# Reading a Helical Binder Against a Deaminase-Fold Target

The target is a CMP/dCMP-type deaminase domain-containing protein from Verrucomicrobiota. The binder is an 89-residue minibinder, changed one round at a time. Each round starts from the working design, meaning the best design so far.

Target sequence: MDEELSRIESSCLKEKRGGPFGAFVFDKNGNIIASAQNAVIAKNDPTAHAEIEAIRAACAKLGTYDLSGYSIYASGYPCPMCMSAILWSRIDTLFYSATYADAEKIGFRDDFIRVVLGGNENPIPPELLKIERIQSDRLEEIYESYAKTGEIY

Starting binder sequence: SLAEERERRLRALERELLAELERRGGEPDDEETQALKVRAKVRLAVALLEDMFELGGPTEEELAAEFNRRMGRVRSAFEARQRARRAAQ

Backbone model:
Amino acid sequence: MDEELSRIESSCLKEKRGGPFGAFVFDKNGNIIASAQNAVIAKNDPTAHAEIEAIRAACAKLGTYDLSGYSIYASGYPCPMCMSAILWSRIDTLFYSATYADAEKIGFRDDFIRVVLGGNENPIPPELLKIERIQSDRLEEIYESYAKTGEIY
Amino acid sequence: SLAEERERRLRALERELLAELERRGGEPDDEETQALKVRAKVRLAVALLEDMFELGGPTEEELAAEFNRRMGRVRSAFEARQRARRAAQ
């Protein structure tokens, strides 16, 4: 009973970190160099998306700003800020699971940013960034559950 | 238990990853084959992240360490199977 209550309290504290957003940076052999979760609420930093945190952690660990040959996984399709950061870092491949539509269901509001920036209708050339979806029914369920109880920001 | 179910899922993914590595070989490979090997490893990382979101648990550092430990196990098994295959030739 006490252990169960402690787990419940720990889960509530984790819910204050931000939405169900995580990111991993992988080296050329597929080892994780850095992982991060969304920290916007925890850090009071509107730019502390999981992708940004993971790229910064990877670069700091490696002592470089150049992640050529590296891959990143993002639990949701990156917003324009994070997509630009991925491109600036020279990451070769992006893997993602949840779509923009999934993120809209839970109220994360980056659609005005895409409108203001002029909406890019041109796909990113594969030689700059390969983009592959990793289908996950579990993650879709996690997003739906969060939409019912989580904080929107 | 939830921990036993989690371990069963993760061991199944390790077996799938091992099988994928064997299908693609262990010798020098082209960029496409290397990318497919990375993609398979991403599946394991996603499963760990999903468990963290649903079950609570490790810090980002602990999650990365668990991933790398499980990958080490897969790599060791792959190397052992390659040795056995060469010895049978």
């Amino acid at each position: 009973m006490d252990e169960e209550l402690s787990r419940i309290e720990s889960s509530c504290l984790k819910e204050k970190r931000g939405g169900p957003f995580g990111a991993f940076v992988f080296d050329k052999n597929g080892n994780i160099i850095a992982s991060a979760q969304n920290a916007v609420i925890a850090k009071n930093d509107p730019t502390a998306h999981a992708e940004i945190e993971a790229i910064r952690a990877a670069c700091a660990k490696l002592g470089t700003y150049d992640l050529s040959g590296y891959s990143i996984y993002a639990s949701g399709y990156p917003c324009p800020m994070c997509m630009s950061a991925i491109l600036w870092s020279r990451i070769d491949t992006l893997f993602y699971s949840a779509t923009y539509a999934d993120a809209e269901k839970i109220g994360f509001r980056d659609d005005f940013i895409r409108v203001v920036l002029g909406g890019n209708e041109n796909p990113i050339p594969p030689e700059l960034l390969k983009i592959e979806r990793i289908q996950s029914d579990r993650l879709e369920e996690i997003y739906e559950s969060y939409a019912k109880t989580g904080e929107i920001y | 238990s939830l921990a036993e179910e989690r371990e069963r899922r993760l061991r199944a993914l390790e077996r799938e990853l091992l099988a994928e590595l064997e299908r693609r070989g262990g010798e020098p490979d082209d960029e496409e084959t290397q990318a497919l090997k990375v993609r398979a490893k991403v599946r394991l990382a996603v499963a760990l992240l999903e468990d963290m979101f649903e079950l609570g648990g490790p810090t980002e550092e602990e999650l990365a360490a668990e991933f790398n430990r499980r990958m080490g196990r897969v790599r060791s098994a792959f190397e052992a199977r390659q040795r056995a295959r060469r010895a049978a030739q």

Structures and outcomes alike are computed, not measured: every verdict on binding is a prediction drawn from a modelled interface.

## The site

The target offers a greasy patch on its strands (Phe24, Phe26, Tyr73, Phe95), a polar loop (Lys28 to Ile32), the strand residues Ser35 to Gln37, and a helix carrying Arg138, Leu139 and Ile142. Arg17 and Pro20 sit in a nearby loop.

In the starting model, binder helix 2 lies across most of this. Its Val42, Ala45 and Leu49 face the greasy patch, Phe53 reaches target Leu139 and Ile142, and Glu50, Asp51 and Glu54 pair with target Arg138. Binder helix 3 adds Glu60 beside target Arg17 and Phe67 beside target Phe26, Asn31 and Ile32.

## The end of helix 2 and the face of helix 3

Problem: Round 1 combines three mutations, M52P, E54L and G56H. The first two lie near the end of helix 2, the third in the loop after it. What happens when a proline, a greasy side chain and a ring arrive together?

Solution: Predicted binding is much weaker, and all three are dropped. Met52 had packed on target Gln37, and Glu54 had paired with target Arg138, while Gly56 made little contact. The model of the variant is too uncertain for its new contacts to be read. Proline fits poorly inside a helix, so M52P is a reasonable suspect, but the round cannot separate the three.

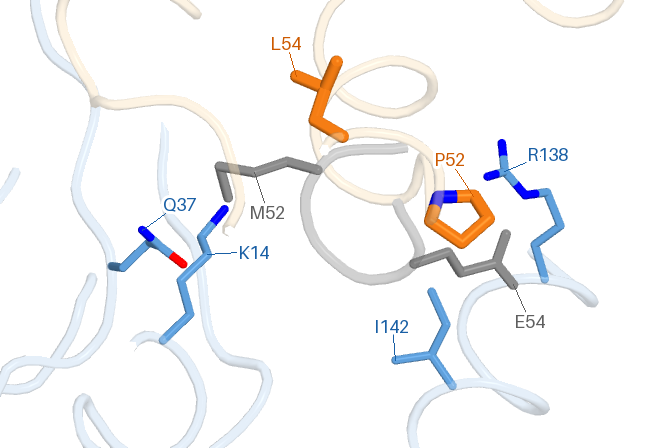
E54L and M52P near target Lys14, Gln37, Arg138 and Ile142, with the variant laid onto the earlier design's pose; old side chains are gray, new ones orange and target residues blue. The close-ups each come from a single predicted structure, whose polar contacts are dashed; the text counts only contacts that most of the models share.

Problem: Round 2 makes the mutation F67R in helix 3, trading an aromatic ring for a long, positively charged chain. Can the site use the charge?

Solution: The variant comes out behind in the prediction, so Phe67 stays. The phenylalanine packed on target Phe26, Asn31 and Ile32. Arginine keeps only Ile32 and gains a hydrogen bond to the backbone of target Gly30. The pose also shifts, and binder Arg39 loses its packing on target Phe95 and Ile134. A likely reason is that a charged chain replaces the ring poorly beside greasy Phe26.

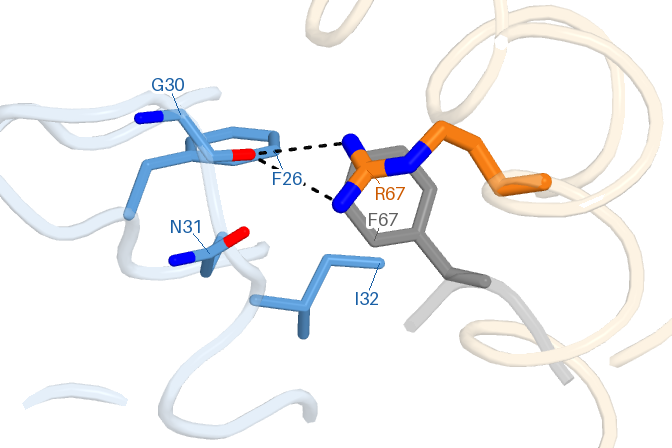
F67R with target Phe26, Gly30, Asn31 and Ile32.

Problem: Round 3 makes the mutation F53S, late in helix 2. A large ring becomes a small polar group. Does the site miss the bulk?

Solution: The modelled interaction gets weaker, and Phe53 is kept. It had packed on target Pro20, Phe21, Leu139 and Ile142, whereas serine only grazes Ile142. Binder Glu50 also loses its salt bridge with target Arg138. Serine is probably too small and too polar to fill the greasy space left by the ring.

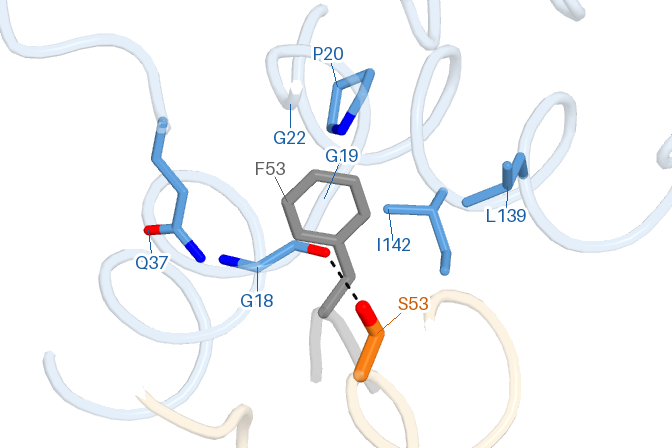
F53S with target Gly18, Gly19, Pro20, Gly22, Gln37, Leu139 and Ile142.

## The upper part of helix 2

Problem: Round 4 makes the mutation K41G in helix 2, removing a whole charged side chain. What is that side chain worth?

Solution: Predicted binding is stronger, and K41G joins the working design. Yet Lys41 had made a hydrogen bond to the backbone of target Asn29 and packed on target Gly30, while Gly41 has only slight contact with Phe26 and Gly30. Elsewhere, binder Val38 gains packing on target Lys28, but Gln34 and Arg39 lose contacts. The contacts do not explain this gain.

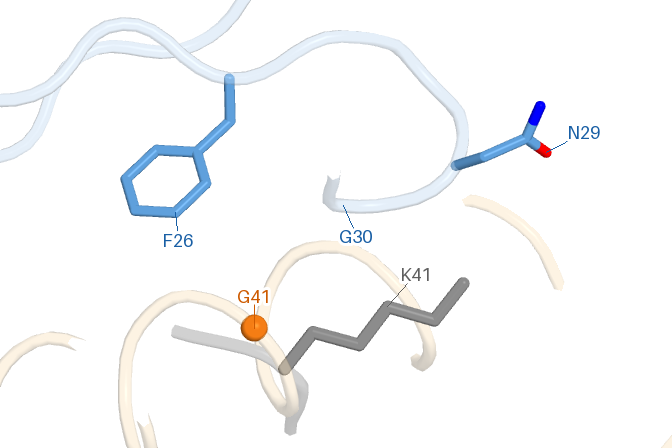
K41G with target Phe26, Asn29 and Gly30.

Problem: Round 5 combines V42P in helix 2, G56H in the following loop and E60A at the start of helix 3. Does the working design tolerate all three?

Solution: Predicted affinity falls, and none is carried forward. Val42 had packed on target Phe26, Tyr73 and Phe95; Pro42 keeps Phe95 and adds Ile134. His56 finds no steady partner. Ala60 packs on target Ser35 and makes a backbone hydrogen bond to it, where Glu60 had made only slight contacts. Proline's poor fit within a helix may matter here, but the three effects are not isolated.

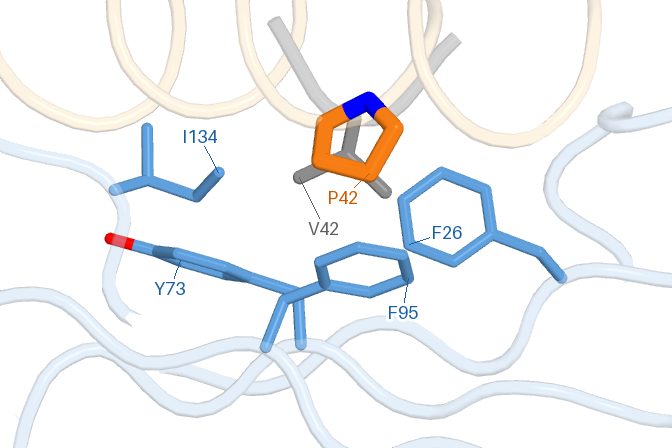
V42P with target Phe26, Tyr73, Phe95 and Ile134.

Problem: Round 6 makes the mutation K37R, early in helix 2, exchanging one positive side chain for another. Does the site notice?

Solution: Predicted binding is essentially unchanged, so Lys37 stays. Lysine sits only loosely near target Asn29 and Gly30, while arginine forms a hydrogen bond to Asn29. Since the charge is the same, a small effect is unsurprising, and the extra bond brings no clear benefit.

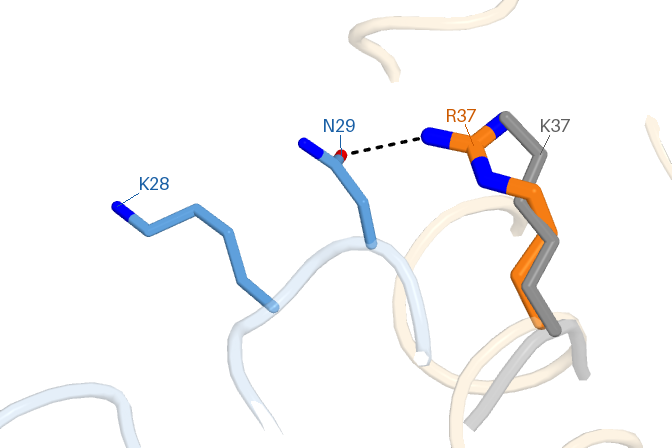
K37R with target Lys28 and Asn29.

## The acidic stretch facing Arg138

Problem: Round 7 combines E50L, M52R and E54L in helix 2. Two negative charges give way to greasy side chains, and a positive one appears between them. Can packing stand in for charge?

Solution: The prediction is level with the working design, which is left as it was. Both glutamates had formed salt bridges with target Arg138. In exchange, Leu50 packs on target Phe21, Arg138, Leu139 and Ile142, Leu54 keeps its packing on Ile142, and Arg52 packs on Gln37. Greasy contact may roughly offset the lost charge pairing, though the mutations are not separated here.

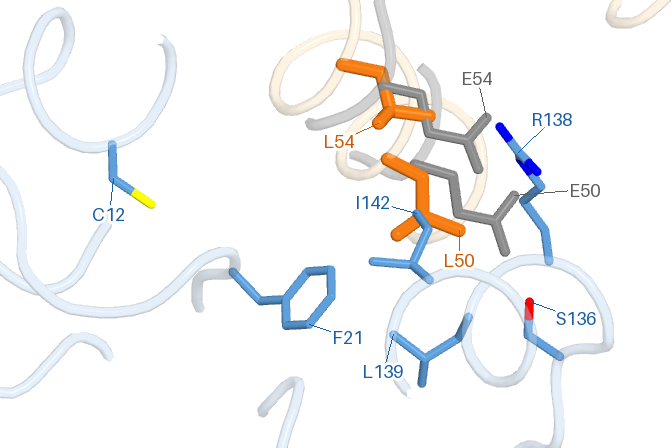
E50L and E54L with target Cys12, Phe21, Ser136, Arg138, Leu139 and Ile142.

Problem: Round 8 tests M52R alone. Does the long positive chain help by itself?

Solution: Predicted affinity holds steady, and Met52 remains. Arg52 packs on target Gln37, which methionine only brushed, and binder Glu60 gains a hydrogen bond to target Ser35. Against that, binder Phe53 loses its packing on target Leu139. These mixed changes fit a neutral result.

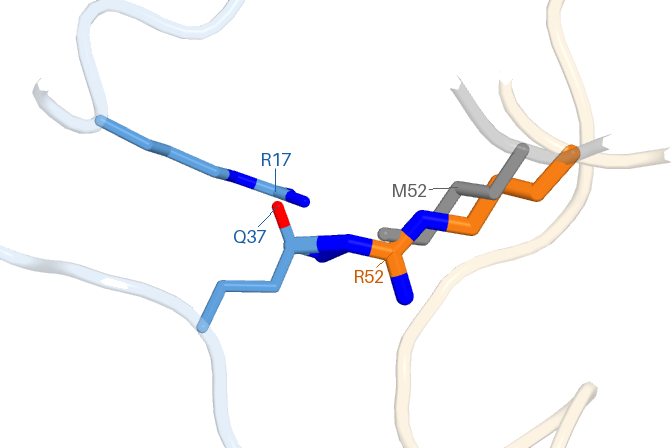
M52R with target Arg17 and Gln37.

## The centre of helix 2 and the loop after it

Problem: Round 9 makes the mutation A45R, placing a long charged chain at the middle of helix 2, over the greasy patch. Is there room for it?

Solution: The variant comes out ahead in the prediction, and A45R is carried forward. Ala45 had packed on target Phe24 and Phe26; Arg45 packs on Phe24 and Ile32. Binder Lys37 gains a hydrogen bond to target Asn29, but Glu50 and Asp51 lose their salt bridges with target Arg138. With gains and losses on both sides, the contacts give no clear reason.

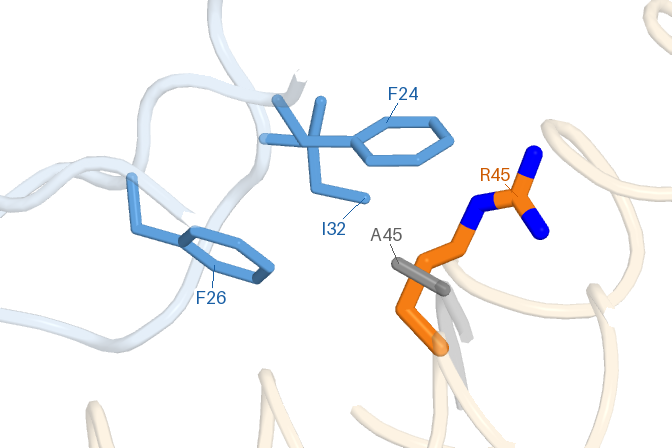
A45R with target Phe24, Phe26 and Ile32.

Problem: Round 10 makes the mutation G57Y, putting a bulky aromatic residue in the loop between helices 2 and 3. Does a new ring find a use there?

Solution: The mutation is predicted to destabilize the complex strongly, so Gly57 stays. Tyr57 does gain local contact, packing on target Arg17 and making a backbone hydrogen bond to it, where glycine had scarcely any. But the pose shifts, and binder Lys37, Leu49 and Arg75 each lose a target contact. The added bulk may be what the loop cannot absorb.

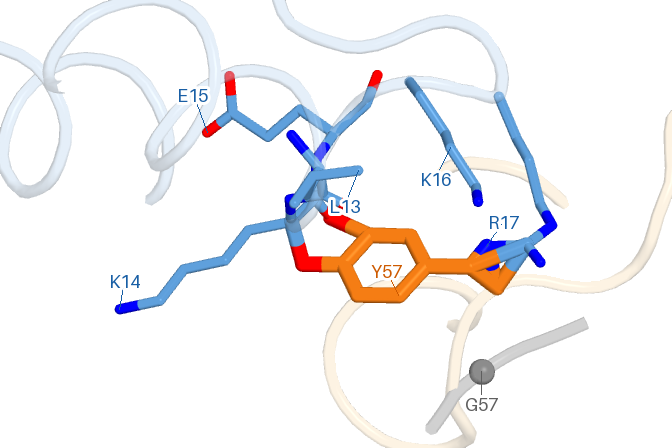
G57Y with target Leu13, Lys14, Glu15, Lys16 and Arg17, with the old binder laid onto the new pose.

## Positions 45, 60 and 67 together

Problem: Round 11 combines R45A in helix 2 with E60D and F67H in helix 3. One change restores a small side chain, one shortens an acid, and one swaps a ring for a more polar ring. How do they fare as a set?

Solution: Predicted binding is stronger, and all three enter the working design. Ala45 packs on target Phe24 and Phe26 again. Asp60 forms a salt bridge with target Arg17 and hydrogen bonds to Ser35 and Gln37, where Glu60 had made only slight contacts. His67 packs on Phe26, Asn31 and Ile32, while Phe67 had held only Ile32. The richer contacts suit the result, but no single mutation can claim it.

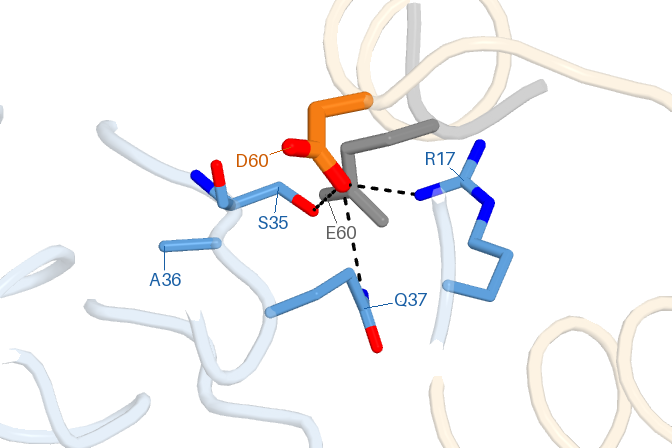
E60D with target Arg17, Ser35, Ala36 and Gln37, with the old binder laid onto the new pose.

Problem: Round 12 makes the mutation D60H at the start of helix 3, replacing an acid with a ring. How much rests on the negative charge?

Solution: The modelled interaction is about as strong as before, and Asp60 is retained. His60 loses the salt bridge with target Arg17 and the hydrogen bonds to Ser35 and Gln37, but packs on Ala36 and Gln37. That packing may compensate, so the acid looks useful rather than essential.

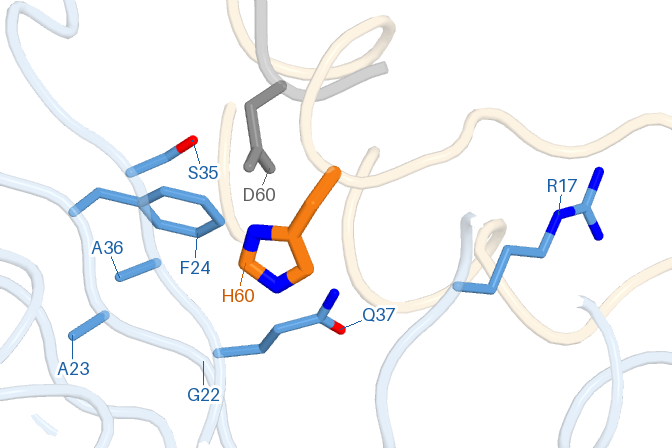
D60H with target Arg17, Gly22, Ala23, Phe24, Ser35, Ala36 and Gln37.

## Helix 2 revisited

Problem: Round 13 makes the mutation K37T, substituting a short, neutral side chain. Is a positive charge needed here?

Solution: There is no real change in predicted affinity, and Lys37 stays. Its hydrogen bond to target Asn29 gives way to packing of Thr37 on the same residue, and binder Met71 gains packing on target Gly30. Position 37 seems to accept either kind of side chain.

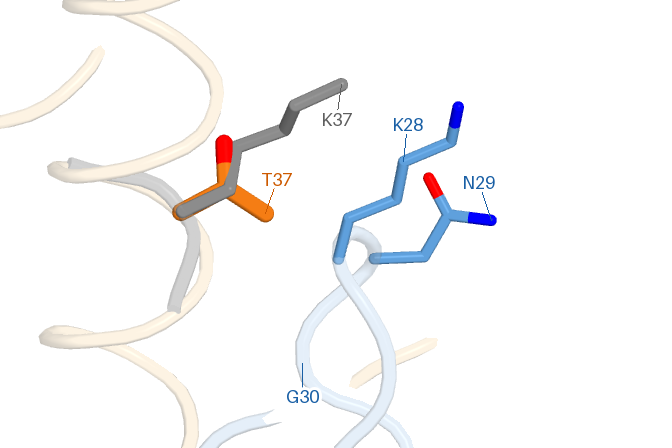
K37T with target Lys28, Asn29 and Gly30.

Problem: Round 14 makes the mutation A45R again, now with Asp60 and His67 in place. Does it behave as it did in round 9?

Solution: This time predicted binding is weaker, and Ala45 is kept. Arg45 packs on target Phe24, Phe26 and Ile32, more than alanine does. However, binder Asp60 loses its hydrogen bond to target Ser35 and its packing on Ser35 and Ala36. The value of arginine here appears to depend on its neighbours, perhaps through those losses at position 60.

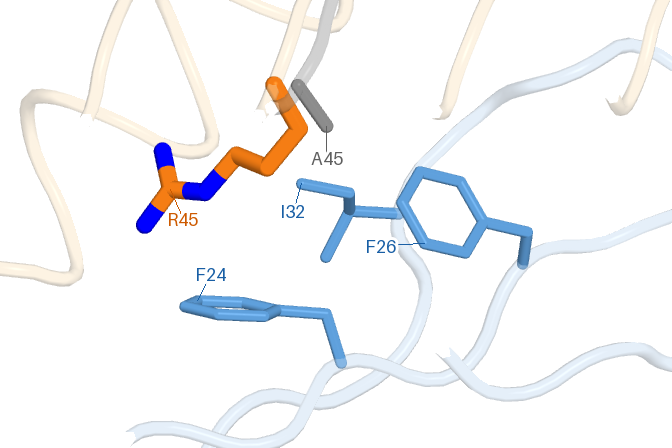
A45R with target Phe24, Phe26 and Ile32.

Problem: Round 15 makes the mutation A45P, at the same place in the middle of helix 2. Can another small, greasy residue replace alanine?

Solution: Predicted affinity falls sharply, and the mutation is dropped. Pro45 still packs on target Phe24 and Phe26 and adds Ile32, so local contact is not what is missing. Binder Lys37 loses its hydrogen bond to target Asn29, and His67 its packing on Phe26. Proline's poor fit inside a helix is the likely cause.

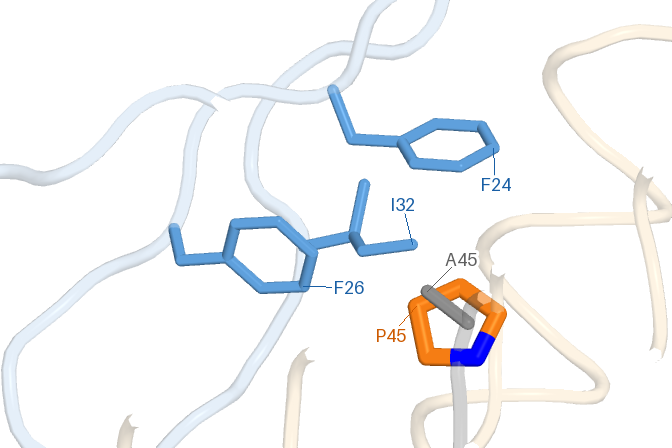
A45P with target Phe24, Phe26 and Ile32.

## The best design and what this target wants

The best design overall is the one from round 11. It differs from the start by K41G, E60D and F67H, with alanine at position 45 as at the beginning, and its predicted binding is far stronger than the starting design's.

Final binder sequence: SLAEERERRLRALERELLAELERRGGEPDDEETQALKVRAGVRLAVALLEDMFELGGPTDEELAAEHNRRMGRVRSAFEARQRARRAAQ

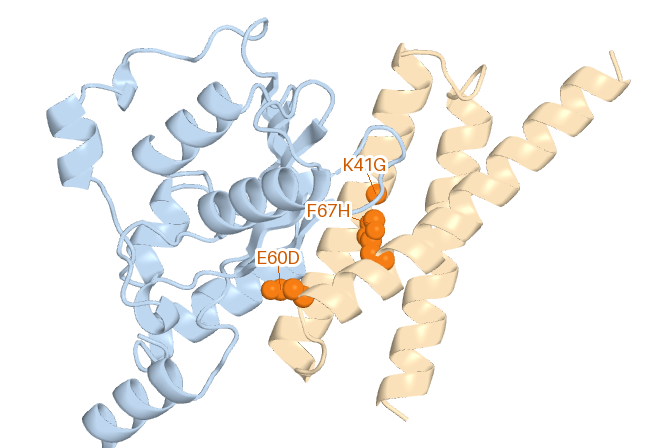
The whole final complex, with the target pale blue, the binder pale orange and the side chains that differ from the start shown as orange spheres.

The predictions favor a helix 2 that lays modest greasy side chains, such as Val42, Ala45 and Leu49, on the target's Phe24, Phe26 and Phe95. Farther along, a large ring at position 53 suits the space by Pro20, Leu139 and Ile142; serine there is predicted to be weaker.

At position 67, a ring that packs beside Phe26 and Ile32 looks better than arginine, though histidine was tested only alongside other changes. At position 60, aspartate can engage Arg17, Ser35 and Gln37, but histidine does about as well. Glycine is favored over lysine at position 41, for reasons the contacts leave open.

Some positions are forgiving. Position 37 takes lysine, arginine or threonine, and position 52 takes methionine or arginine. Glu50 and Glu54 pair with Arg138, yet leucines at both, together with M52R, cost little in the prediction.

What to avoid is proline within helix 2, clearest at position 45 and only suspected at 42 and 52, and a bulky tyrosine at loop position 57. Arginine at position 45 calls for caution, since its predicted effect reverses with its surroundings.